The target is a DUF1876 domain-containing protein from Streptomycetaceae.

Target sequence: MPPAQATTRPRWHNLCMEHDGQLELYTAVAGQLKEAHARVRALQVPEGVRMALTRKLLVITAVAKHDLADAARRLEGFTTDLDEGRMPAEER

Starting antibody Fv, with VH and VL each numbered sequentially: VH: QVQLVQSGAEVKKPGSSVKVSCKASGYTFKYYSIHWVRQAPGQGLEWMGEINIKIGVADYNQRFKGRVTITADESTSTAYMELSSLRSEDTAVYYCARDIIFGGTPGDIWGQGTLVTVSS VL: DIVMTQTPLSLSVTPGQPASISCRSSQSVVEDRGNNILHWYLQKPGQSPQLLIYEASNRASGVPDRFSGSGSGTDFTLKISRVEAEDVGVYYCMQEYLLPYTFGQGTKLEIK

Every structure and every verdict on binding here comes from computation, and none from experiment.

## VH position 101

Problem: What happens when we mutate VH Ile101 to Ser in CDR-H3?

Solution: Predicted binding is far stronger, and this candidate becomes the baseline. Isoleucine rests against target Tyr26; serine keeps that contact and adds a hydrogen bond to it. A small polar side chain seems to suit the space beside this tyrosine better than a branched hydrocarbon.

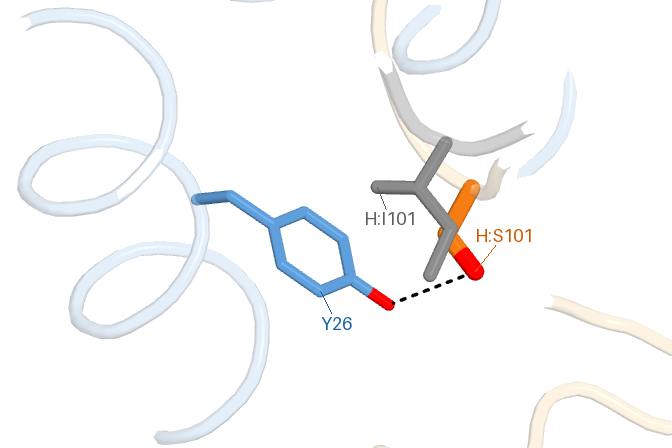
VH Ile101 to Ser is shown beside target Tyr26, with the old side chain gray, the new one orange and the target blue. In every panel, a dashed line is a polar contact in that particular model; the text goes by what most predictions agree on, which may be fewer bonds.

## VH position 102

Problem: Next door, how does VH Phe102 to Pro fare?

Solution: It ranks far worse, so phenylalanine stays. The baseline's ring lies against target Gln22, Leu23, Tyr26 and Leu68, while the proline variant cannot be placed reliably on the target. Proline probably sacrifices that broad packing, and may also distort the loop.

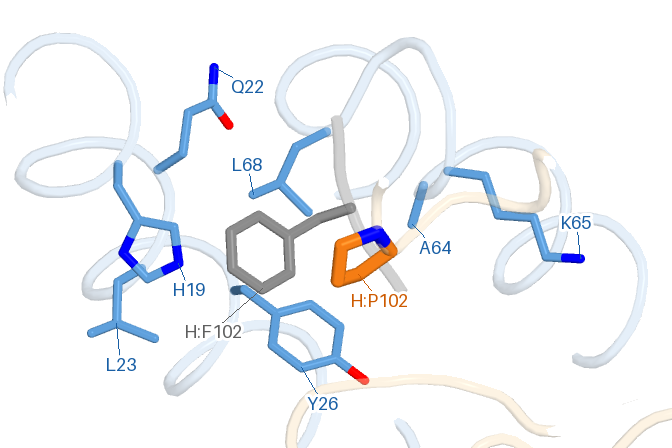
VH Phe102 to Pro is overlaid on the baseline pose, near target Gln22, Leu23, Tyr26 and Leu68.

## VH position 104

Problem: Further along CDR-H3, what does VH Gly104 to Leu do?

Solution: It is predicted to diminish binding greatly and is dropped. Glycine only grazes target Arg11 and Lys65, and with leucine no dependable complex emerges. The loop may need glycine's small size or backbone freedom, even though its direct contact is slight.

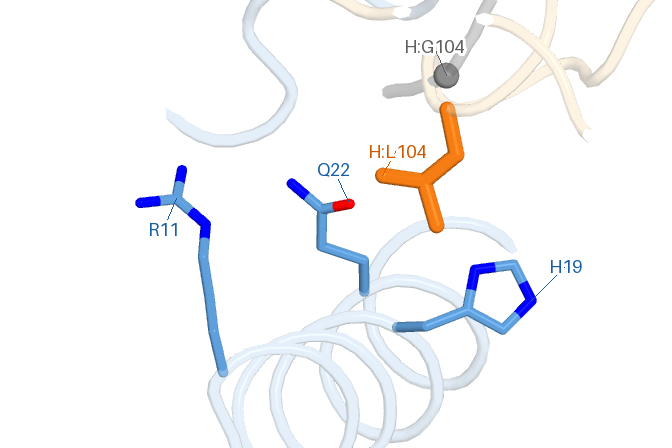
VH Gly104 to Leu appears with target Arg11, His19 and Gln22.

## VH 102 with VL 33

Problem: Suppose VH Phe102 to Pro comes with VL Arg33 to Asn, in CDR-L1. Where does the pair rank?

Solution: Far worse than the baseline, which stands. The binding geometry is uncertain, but the aromatic ring is gone, and neutral asparagine cannot reproduce arginine's salt bridge to target Asp67. Since proline alone already causes a large drop, we cannot tell what the VL mutation costs.

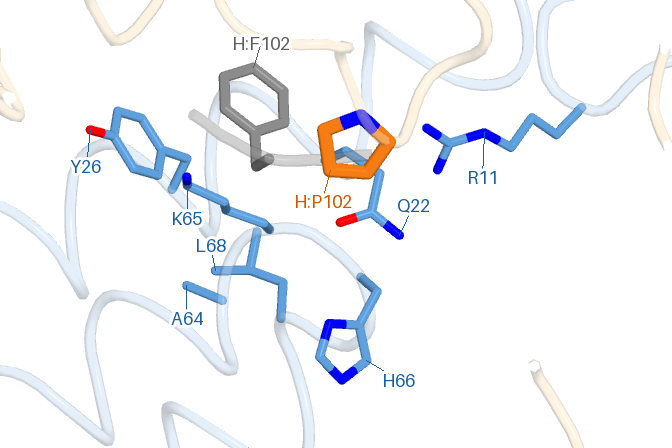
VH Phe102 to Pro is laid onto the baseline pose, among target Gln22, Tyr26, Lys65 and Leu68.

## VH 104 with VL 59

Problem: What would you expect from VH Gly104 to Asp together with VL Arg59 to Ser, in CDR-L2?

Solution: Predicted binding is much weaker, no trustworthy pose is found, and neither mutation is kept. VL Arg59 has no consistent target contact in the baseline. Suspicion therefore falls on replacing the glycine, as with leucine earlier, although this pair does not isolate it.

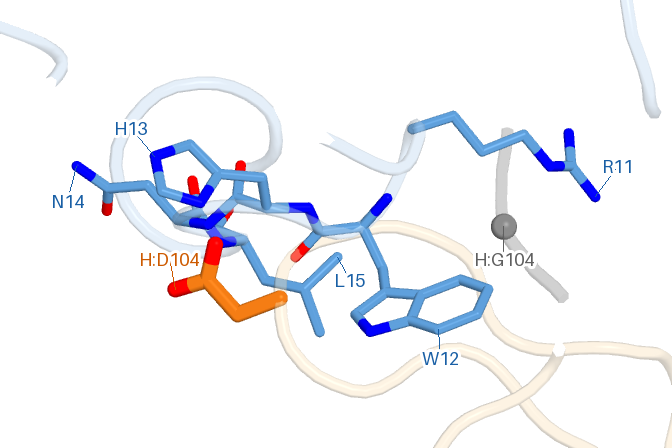
VH Gly104 to Asp is superimposed on the baseline pose, with target Arg11 through Leu15.

## VH 55 with VL 54

Problem: Take VH Ile55 to Leu in CDR-H2 and VL Tyr54 to Trp in the framework. How does the ranking respond?

Solution: The candidate ranks far worse and is set aside. In the baseline, VH Ile55 nestles against target Ala30, Leu33 and Thr61, and VL Tyr54 meets target Arg11. The variant has no reliable pose for comparison. Altered branching or a larger ring could each spoil the fit.

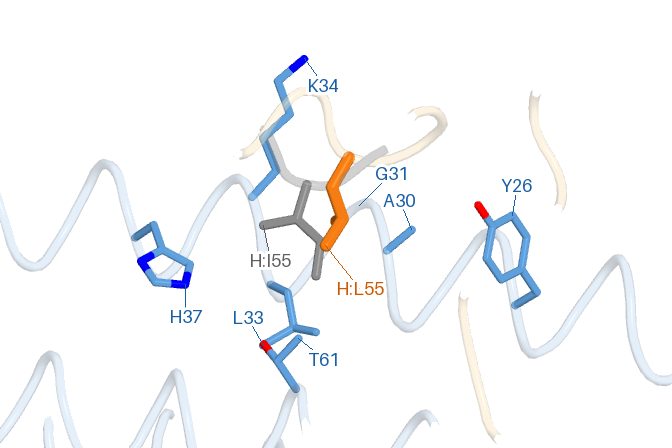
VH Ile55 to Leu is drawn with target residues including Ala30, Leu33 and Thr61.

## VH 100 with VL 32

Problem: What follows from VH Ile100 to Lys in CDR-H3, combined with VL Asp32 to Ser in CDR-L1?

Solution: The pair is predicted to boost binding, and both mutations enter the baseline. VH position 100 only brushes target Lys65, before and after. VL Asp32 forms a salt bridge with target Arg74 but also sits near the negative target Asp70; serine just skims target Asp67 and Asp70. Relief of repulsion may outweigh the lost bridge, but neither mutation can be credited alone.

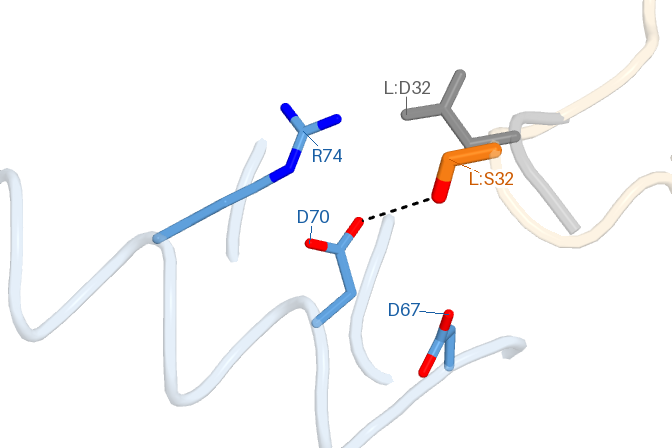
VL Asp32 to Ser is shown with target Asp67, Asp70 and Arg74.

## VL position 99

Problem: In CDR-L3, what is the effect of VL Leu99 to Pro?

Solution: This candidate ranks better and becomes the baseline. Both residues make only glancing contact with target Arg55, so the contacts do not explain the gain. Proline might steady a useful loop shape.

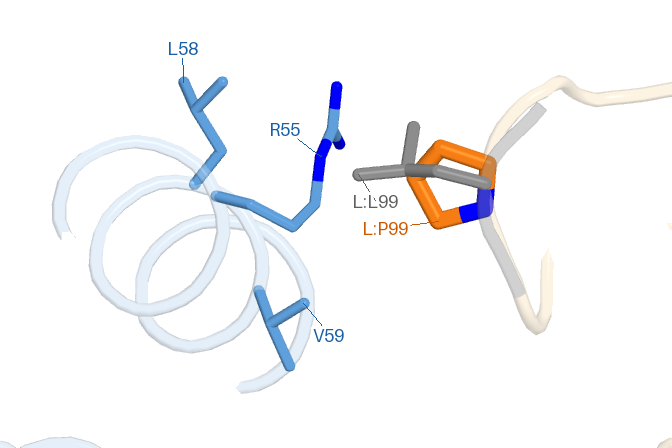
VL Leu99 to Pro appears beside target Arg55, Leu58 and Val59.

## VH positions 59 and 101

Problem: How do VH Asp59 to Pro, in CDR-H2, and VH Ser101 to Leu perform together?

Solution: Predicted binding is far weaker, and the baseline holds. Proline still touches target Leu58 but loses aspartate's salt bridge to target Arg55. Leucine, like serine, lies against target Tyr26. Elsewhere, VH Asn52 loses contact with target Thr61, and VH Lys54 with target Thr27 and Ala30. Both the missing charge and renewed bulk at VH 101 may contribute.

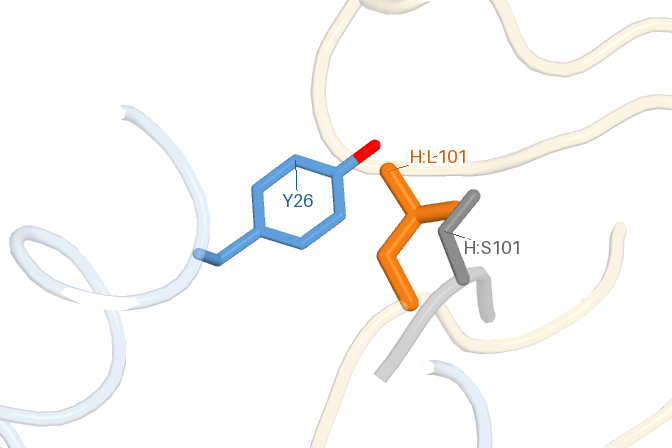
VH Ser101 to Leu is drawn next to target Tyr26.

## VH position 58

Problem: Staying in CDR-H2, what about VH Ala58 to Trp?

Solution: It ranks worse, so alanine remains. Either residue scarcely reaches target Leu58, and neighbouring VH Val57 even gains a contact with that leucine. The contacts leave this decline unexplained.

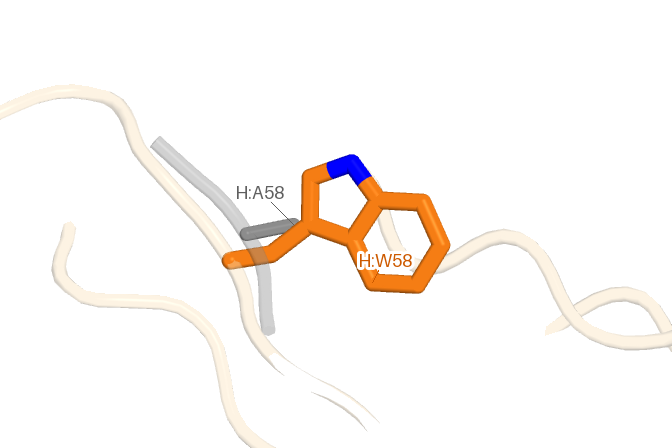
VH Ala58 to Trp is shown with no target residue near enough to draw.

## VH position 102 with leucine

Problem: How does VH Phe102 to Leu compare with the baseline?

Solution: Predicted binding is weaker, and phenylalanine is retained. Leucine keeps target Leu23 and Tyr26 but gives up Gln22 and Leu68, while VH Asn52 loses its packing against target Thr61. Hydrophobic character alone appears insufficient: the ring's breadth probably lets it span the whole patch.

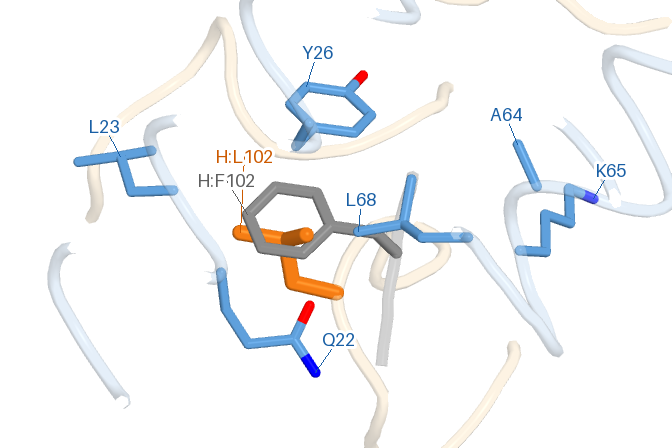
VH Phe102 to Leu sits among target residues including Gln22, Leu23, Tyr26 and Leu68.

## VH position 99

Problem: What comes of VH Asp99 to Gln in CDR-H3?

Solution: The ranking is about the same, and the baseline keeps aspartate. The salt bridge to target Lys65 gives way to a hydrogen bond and packing, and VH Gly104 gains a backbone-to-backbone hydrogen bond with that lysine. These contacts may compensate for the lost charge pairing.

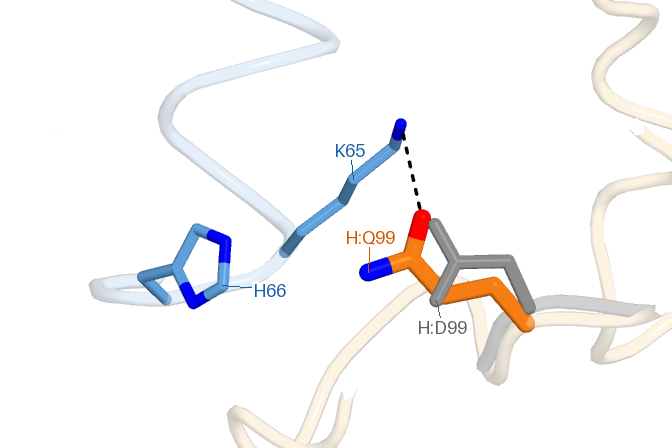
VH Asp99 to Gln is shown with target Lys65 and His66.

## VL position 37

Problem: Where would you place VL Ile37 to Met, in CDR-L1?

Solution: Predicted binding is essentially unchanged, and the mutation is not carried forward. Both side chains lean on target His66, which suggests that either hydrophobic shape serves here.

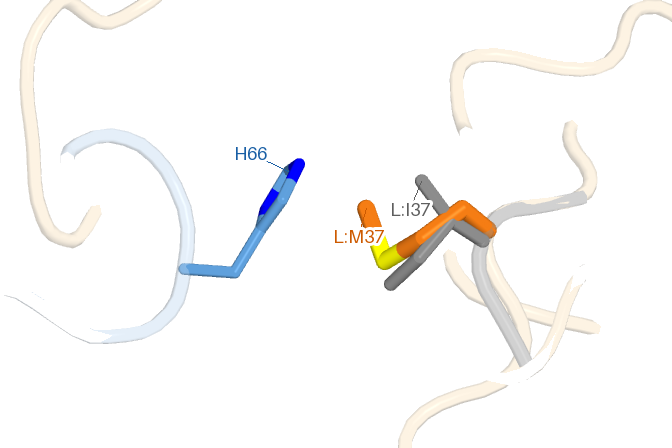
VL Ile37 to Met appears alongside target His66.

## VH 55 with VL 33

Problem: What results from VH Ile55 to Tyr plus VL Arg33 to Ser?

Solution: The pair ranks far worse and is discarded. Tyrosine keeps isoleucine's partners, reaches target Lys34 and hydrogen-bonds to target Thr61, while VL Glu55 gains a hydrogen bond to target His66. However, serine loses the salt bridge to target Asp67, VH Asp59 loses its bridge to target Arg55, and VH Asn52 no longer presses on Thr61. The losses seem to outweigh the additions, though we cannot divide the blame between the mutations.

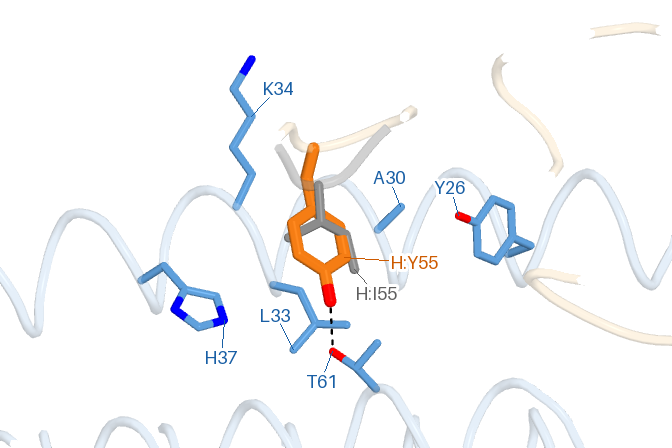
VH Ile55 to Tyr is drawn with target residues including Ala30, Leu33, Lys34 and Thr61.

## VH position 59

Problem: How does VH Asp59 to Trp affect predicted binding?

Solution: It is predicted to diminish binding, so aspartate stays. Tryptophan preserves contact with target Leu58 but cannot form the salt bridge to target Arg55, and VH Asn52 again loses target Thr61. Consistent with the earlier proline-containing pair, negative charge appears useful here.

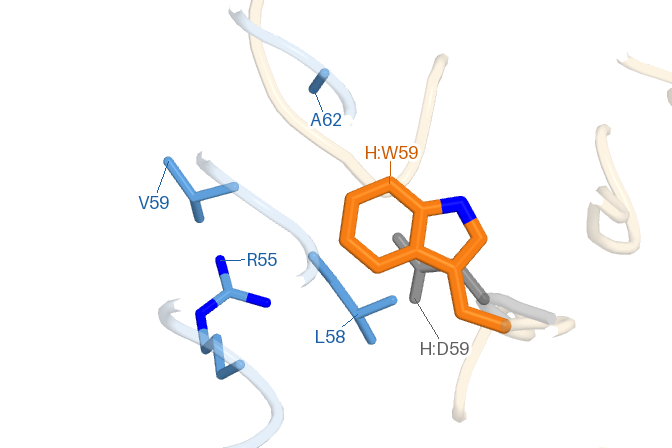
VH Asp59 to Trp is shown with target Arg55, Leu58, Val59 and Ala62.

## What the predictions favor

The best design overall is the baseline reached with VL Leu99 to Pro, which also carries VH Ile101 to Ser, VH Ile100 to Lys and VL Asp32 to Ser. It ranks far better than the start, and its interface is predicted with confidence.

Final sequence: VH: QVQLVQSGAEVKKPGSSVKVSCKASGYTFKYYSIHWVRQAPGQGLEWMGEINIKIGVADYNQRFKGRVTITADESTSTAYMELSSLRSEDTAVYYCARDKSFGGTPGDIWGQGTLVTVSS VL: DIVMTQTPLSLSVTPGQPASISCRSSQSVVESRGNNILHWYLQKPGQSPQLLIYEASNRASGVPDRFSGSGSGTDFTLKISRVEAEDVGVYYCMQEYLPPYTFGQGTKLEIK

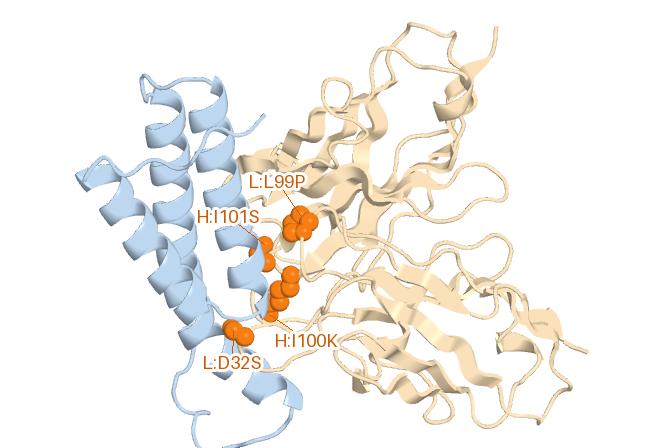
The final complex shows the target in pale blue and the binder in pale orange, with side chains that differ from the start as orange spheres.

Around target Tyr26, the predictions favor a small polar residue at VH 101, a broad aromatic ring at VH 102 and a hydrogen bond from VH Asn52. Serine's own hydrogen bond is absent from the final model, so its size may matter more. VH Ile55 covers target Ala30, Leu33 and Thr61, although its replacements are tested only in pairs.

The favored charges complement the target's. VH Glu50, VH Asp99 and VL Glu96 surround target Lys65, with glutamine tolerated at VH 99. VH Asp59 pairs with target Arg55, and VL Arg33 with target Asp67. Isoleucine or methionine at VL 37 suits target His66. Proline is preferred at VL 99, and serine at VL 32 is favored in combination with lysine at VH 100.

The predictions argue against proline or leucine at VH 102, replacing VH Gly104, branched hydrophobic bulk at VH 101, and tryptophan at VH 58 or 59.